Engineer: How does a nanobody grip a site where a helix mixes charged side chains with small nonpolar ones, beside a strand offering backbone hydrogen bonds? The target is an HMA domain-containing protein from Marinobacterium.

Target: MTHEYHFNLVGVSCGGCVKTIETRFAASGEVASAEFDLASKTVIVRTAASSEAIIDLIQDAGYNARLEE

Starting nanobody: EVQLVESGGGLVQPGGSLRLSCAASGRLPNEFLIGWYRQAPGKGRELVAGILVDSSSTGYADSVKGRFTISRDNAKNTLYLQMNSLRPEDTAVYYCAFSSDFWTDNSYRITFYWGQGTLVTVSS

Folding the sequences together gives this model.
């Protein structure tokens, strides 16, 4: 079952930050898609994994996230 | 839409070799990471080898370094995984994945495309 989570990001200010998170998402094999908005500092993630698992991936990349919903 | 078809899996003895292929039916705009993943029975999926397209850097899981080689033929739009010195613990379903990232208006989107998998069995 694929979930759609909306997260607020902390400490993300540039494309390089997004690329670091993308690499972690790609390595996990658990993310179907992600859409980052640098102006609002948010990401929409489609995944079968839990929101906590996605937060862990973002933290492993060096950033913080909070689930909006 | 891009479709990915893996081939080259099969049964092989320990110490043997296999070459996996992943044919892509179309070209993704702004390819980011293309790679091979595997999933052993009862385990999670793990990245085995990947190419970061922008920098052409390759990376490998520690468990396969020196034994596996990832390569890509851009003209044929095909990704390869050469697997040498195979071990029973390499037994898994192997998946290829292509990812694309790009800017749309005021957002940055990544999308992952997965193949259906090809089984590799390493046993005596």
């Amino acid at each position: 079952m694929t979930h759609e989570y909306h997260f607020n990001l902390v400490g993300v200010s540039c494309g390089g930050c997004v690329k670091t998170i993308e690499t972690r998402f790609a390595a996990s094999g658990e993310v179907a898609s992600a859409e980052f908005d640098l102006a609002s500092k948010t990401v929409i993630v489609r995944t079968a994994a839990s929101s906590e698992a996605i937060i862990d991936l973002i933290q492993d990349a060096g950033y913080n996230a909070r689930l909006e919903e | 839409e891009v479709q990915l078809v893996e081939s080259g899996g099969g049964l092989v003895q320990p110490g043997g070799s296999l070459r996996l292929s992943c044919a892509a039916s179309g070209r993704l705009p702004n390819e980011f990471l293309i790679g091979w993943y595997r999933q052993a029975p009862g385990k999670g999926r793990e990245l085995v080898a990947g190419i970061l397209v922008d920098s052409s850097s390759t990376g490998y899981a520690d468990s396969v370094k020196g034994r596996f080689t990832i390569s890509r033929d851009n003209a044929k739009n095909t990704l390869y995984l050469q697997m040498n010195s195979l071990r029973p613990e390499d037994t898994a379903v192997y998946y290829c994945a292509f990812s694309s990232d790009f800017w749309t208006d005021n957002s940055y989107r990544i999308t992952f495309y997965w193949g259906q998998g090809t089984l590799v069995t390493v046993s005596s």

Analyst: The binder's CDR3 pairs with the target strand at Ala32, Ala34 and Phe36, while CDR1 and framework residues cover the helix around Glu22 and Ala26. Numbering is sequential along each chain. Every structure, gain, loss and tie here is computed rather than measured. Each mutant is compared with the parent, the best design so far.

Engineer: What do R109K and F112W do? Binder Arg109 forms a salt bridge with target Glu35, and Phe112 rests against the target's Phe25, Ala26, Val31 and Ala32.

Analyst: The mutant is a poorer predicted binder, with no reliable placement on the target. Shorter reach or extra bulk could be responsible.

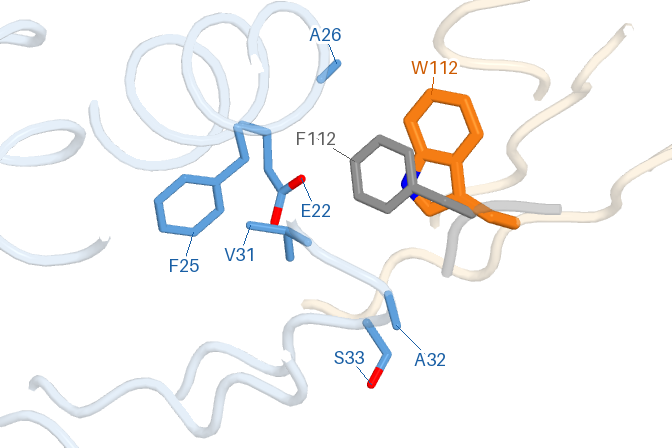
F112W near target Phe25, Ala26 and Ala32, with the old side chain gray, the new one orange and target residues blue. The close-ups each come from a single predicted structure, whose polar contacts are dashed; the text goes by what most predictions agree on, which may be fewer bonds.

Engineer: And F32L with F112A? Binder Phe32 lies against target Lys19, Glu22 and Thr23.

Analyst: This pair underperforms in silico, and its position is uncertain. Removing both rings may sacrifice too much nonpolar surface.

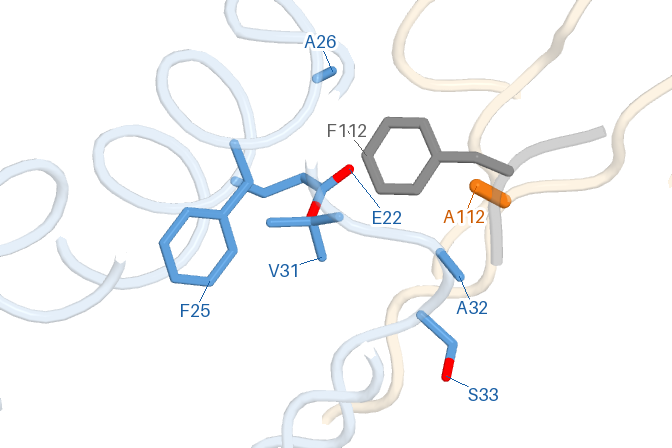
F112A beside target Phe25, Ala26, Val31 and Ala32.

Engineer: What about N106L? Binder Asn106 only grazes target Asp37 and Leu38.

Analyst: It gives a poorer predicted binder. Without a dependable structure, contacts cannot explain why.

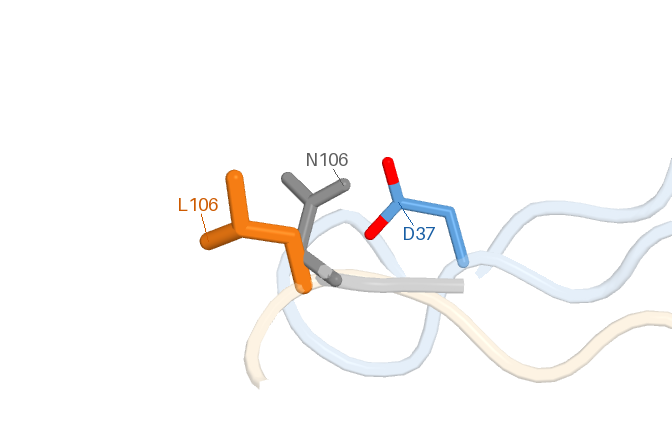
N106L beside target Asp37.

Engineer: How do W103F and I110R fare? Binder Trp103 touches target Leu38, and Ile110 sits against the target's Glu22, Ala34 and Phe36.

Analyst: They underperform in silico, so the starting design remains the parent. No clear binding geometry emerges. Arginine may suit that partly nonpolar spot badly, though the smaller ring could also matter.

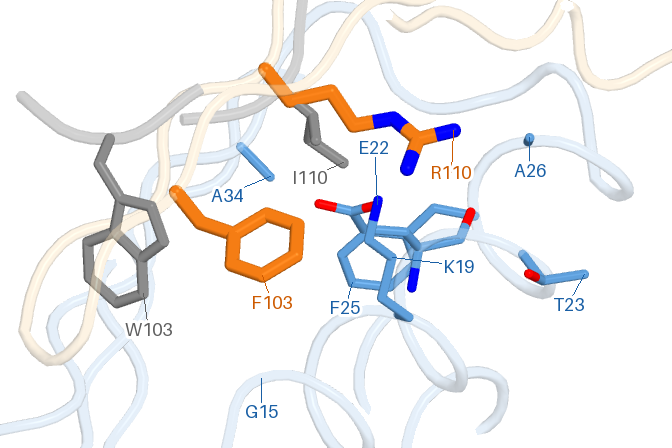
I110R and W103F overlaid on the parent's pose, near target Gly15, Glu22, Phe25 and Ala34.

Engineer: What about D101S with I110L? Binder Asp101 forms a salt bridge with target Lys19 and also lies against Glu22.

Analyst: This is a far better predicted binder and becomes the parent. Ser101 hydrogen-bonds to target Glu22, while Leu110 touches Glu22 and keeps the backbone bond to Ala34. Binder Tyr108 gains contact with target Gly15 and Leu38. Relieving repulsion between neighbouring acids plausibly outweighs the lost salt bridge, but neither edit is isolated.

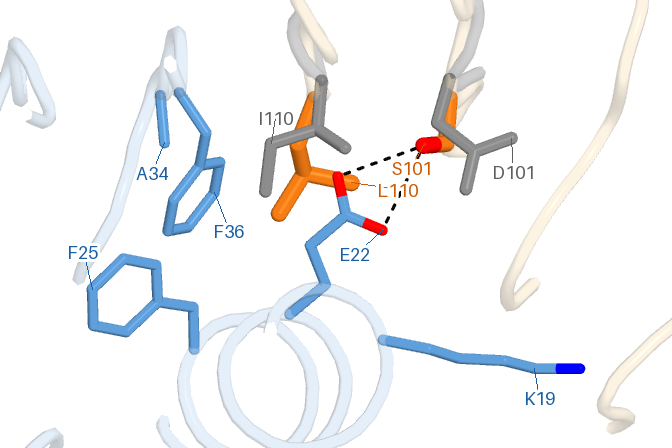
I110L and D101S near target Lys19, Glu22 and Ala34.

Engineer: And D54A with N106G? In this parent, binder Asp54 pairs with target Lys19, and Asn106 skims the target's Phe36, Asp37 and Leu38.

Analyst: Predicted binding is about unchanged, so the parent stays. Gly106 makes a backbone hydrogen bond with target Leu38, while Ala54 has no lasting contact. The new bond and lost salt bridge may cancel.

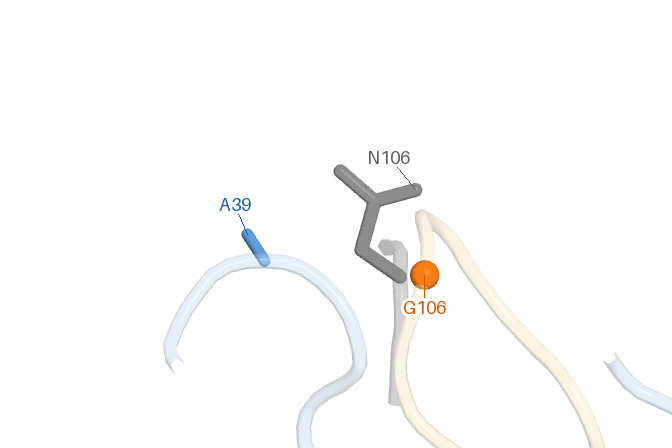
N106G near target Ala39.

Engineer: What if N106L comes with L110F, replacing the leucine that touches target Glu22?

Analyst: The mutant underperforms badly in silico. Yet Leu106 bonds to the backbone of target Leu38 and touches Ala39, and Phe110 meets the target's Glu22, Phe25, Ala34 and Phe36. Binder Tyr108 loses target Gly15 and Leu38, so the added bulk may disturb neighbouring packing.

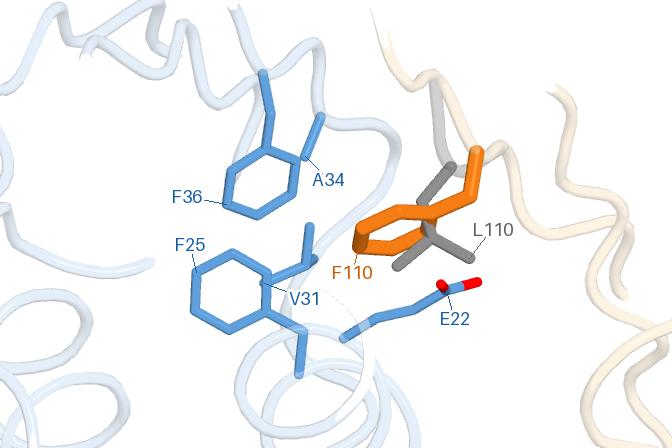
L110F among target Glu22, Phe25, Ala34 and Phe36.

Engineer: How about S107I and T111E? Binder Ser107 hydrogen-bonds to target Glu35, and Thr111 brushes the target's Ala32 and Ser33.

Analyst: Together they outperform the parent in silico and are carried forward. Ile107 lies against target Glu35 and Asp37, while Glu111 stays peripheral. Acidic side chains have carbon stems that isoleucine can cover, which may explain the gain, though the edits are not separated. Meanwhile, binder Leu33 loses contact with target Ala26.

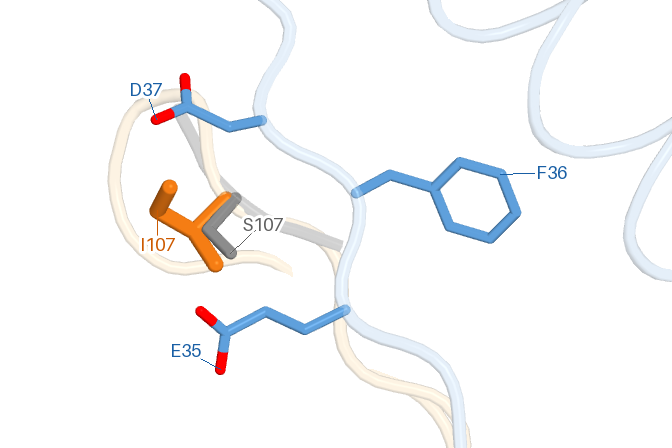
S107I beside target Glu35, Phe36 and Asp37.

Engineer: What does F32L do alone? Binder Phe32 now touches target Glu22 and Ala26.

Analyst: The result is a far poorer predicted binder. Leu32 scarcely reaches target Glu22 and misses Ala26, suggesting that this parent depends on the ring to hold CDR1 against the helix.

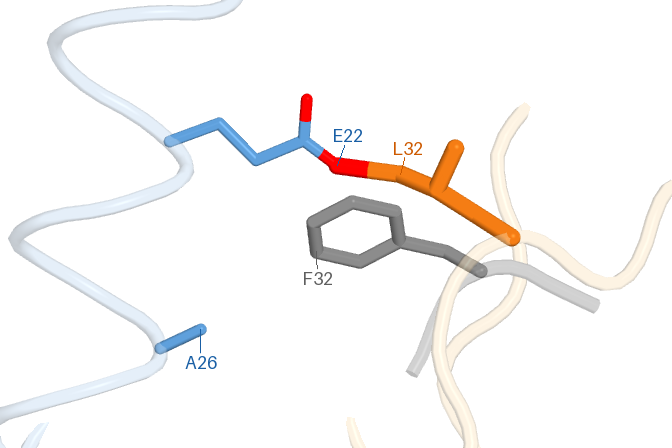
F32L near target Glu22 and Ala26.

Engineer: And N106G alone? Binder Asn106 now has a backbone hydrogen bond with target Leu38.

Analyst: This mutant outperforms in silico and becomes the parent. Gly106 keeps that bond, while binder Phe32, Leu33 and Ser101 regain contacts with target Thr23, Ala26 and Glu22, respectively. Glycine's backbone freedom may let the loop settle. Its earlier tie could reflect the accompanying D54A or the different parent.

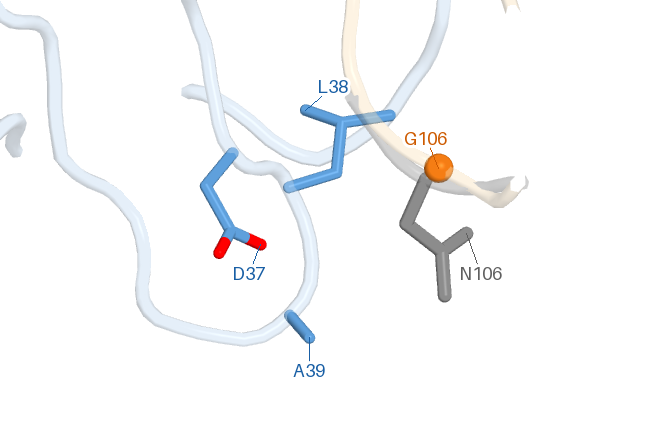
N106G beside target Asp37, Leu38 and Ala39.

Engineer: What about F32M with R109H? Binder Phe32 covers target Glu22, Thr23 and Ala26, and Arg109 still pairs with target Glu35.

Analyst: In silico, it underperforms by a wide margin. Met32 retains only Glu22, and His109 touches Glu35 without a salt bridge. Histidine is shorter than arginine and mostly neutral, so lost charge pairing and reduced helix coverage may both contribute.

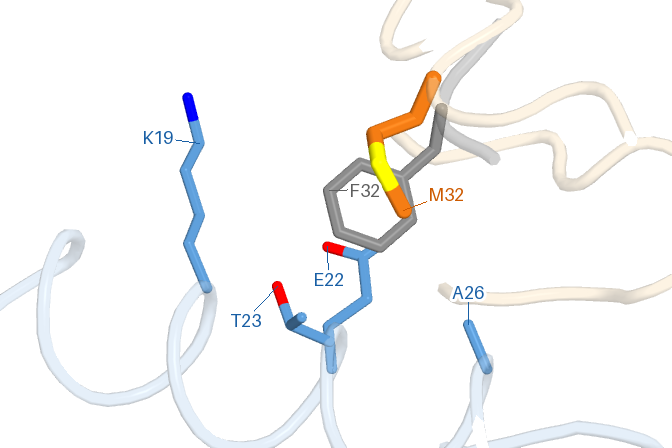
F32M near target Lys19, Glu22, Thr23 and Ala26.

Engineer: How do L33F and F112A fare? Both old side chains touch target Ala26.

Analyst: They make a better predicted binder, and both are kept. Phe33 spans target Ala26 and Ala27, while Ala112 touches target Ala32 and preserves the backbone bond there. Binder Phe32 leaves Ala26. A new ring over the small alanines may make the ring at 112 dispensable.

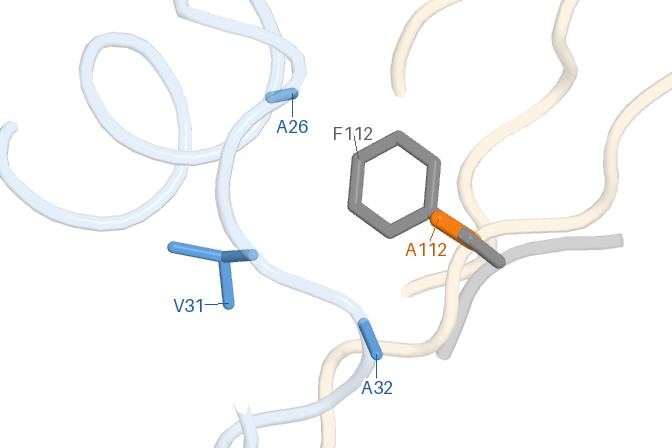
F112A beside target Ala26, Val31 and Ala32.

Engineer: And F33K with S99D? Binder Phe33 covers those alanines, and Ser99 just reaches target Ala26.

Analyst: That mutant is a far poorer predicted binder, with no trustworthy placement. Charges beside a nonpolar patch probably pay for shedding water without finding a partner.

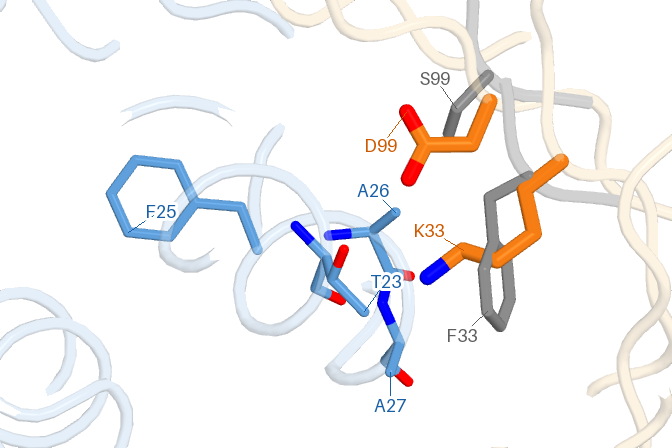
F33K and S99D overlaid on the parent's pose, near target Thr23, Ala26 and Ala27.

Engineer: What about F102L? Binder Phe102 has no persistent target contact.

Analyst: It roughly ties in silico and is not kept. Leu102 makes no steady contact either, which probably explains the tolerance.

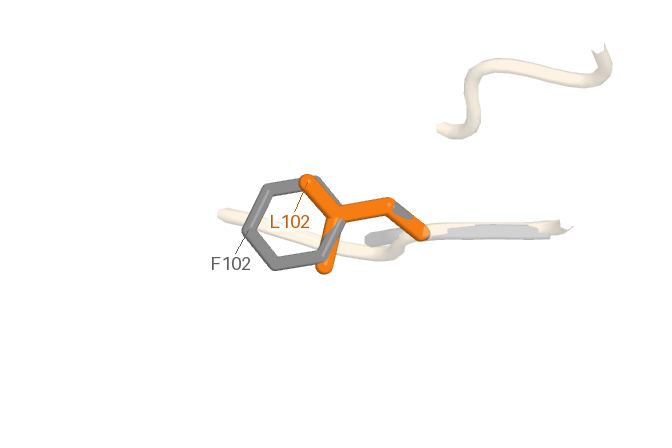
F102L, with no target residue close enough to draw.

Engineer: What happens with F32L and E111T? Binder Phe32 now touches target Lys19, Glu22 and Thr23, while Glu111 grazes the target's Ala32 and Ser33.

Analyst: Predicted binding holds about level, and the parent stays. Leu32 keeps Lys19 and Glu22, Thr111 remains marginal, and binder Asp54 gains a salt bridge with target Lys19. Leucine may be tolerated now because binder Phe33 covers target Ala26.

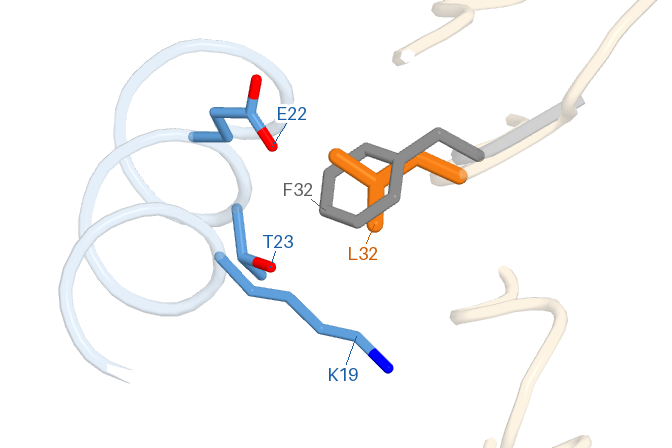
F32L beside target Lys19, Glu22 and Thr23.

Engineer: And F32T, replacing that same ring on the helix?

Analyst: It underperforms heavily in silico. Thr32 touches and hydrogen-bonds to target Glu22 but misses Lys19 and Thr23, and binder Tyr108 loses target Gly15 and Leu38. A small polar side chain apparently cannot replace the broader packing.

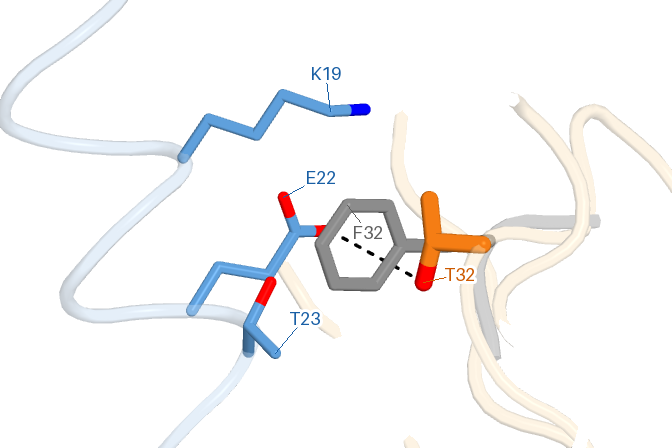
F32T beside target Lys19, Glu22 and Thr23.

Engineer: What about F32L with L52I? Binder Leu52 makes only glancing contact with target Thr23.

Analyst: The mutant is a comparable predicted binder, so the parent stands. Leu32 touches target Lys19 and Glu22, and Ile52 settles against Thr23, perhaps covering what the ring vacates.

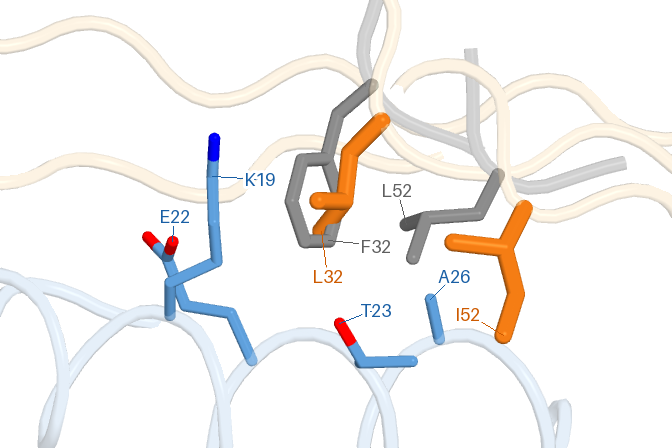
F32L and L52I near target Lys19, Glu22, Thr23 and Ala26.

Engineer: Which design is best overall?

Analyst: The one carrying L33F, D101S, N106G, S107I, I110L, T111E and F112A. It is a far better predicted binder than the start, with a confidently modelled interface.

Final nanobody: EVQLVESGGGLVQPGGSLRLSCAASGRLPNEFFIGWYRQAPGKGRELVAGILVDSSSTGYADSVKGRFTISRDNAKNTLYLQMNSLRPEDTAVYYCAFSSSFWTDGIYRLEAYWGQGTLVTVSS

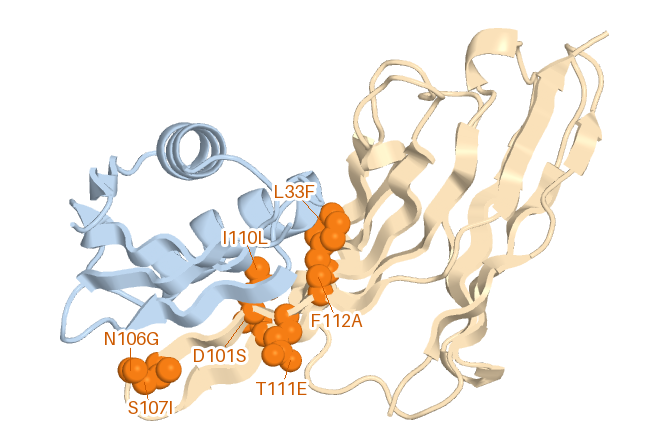
The final complex, with the target pale blue, the binder pale orange and side chains that differ from the start as orange spheres.

Engineer: What does this target want from a binder?

Analyst: The predictions favor a CDR3 whose backbone at 108, 110 and 112 pairs with target Phe36, Ala34 and Ala32. Along it, Tyr108 spreads over target Gly15, Val18, Phe36 and Leu38, while nonpolar Ile107 and positive Arg109 meet target Glu35. They also favor glycine at 106 and, as a pair, a small neutral hydrogen-bonding residue at 101 with leucine at 110.

Against the helix, they favor a sizeable hydrophobe at binder position 32, most dependably phenylalanine, and a ring at 33 combined with alanine at 112. Framework Tyr37, Leu47 and Trp114 add contacts around target Ala26, Ala27 and Gly29, though no edit tests them or Tyr108.

The predictions disfavor threonine at 32. Paired edits also warn against charges facing the helix alanines, an acid beside target Glu22, arginine or phenylalanine at 110, and losing the salt bridge to target Glu35.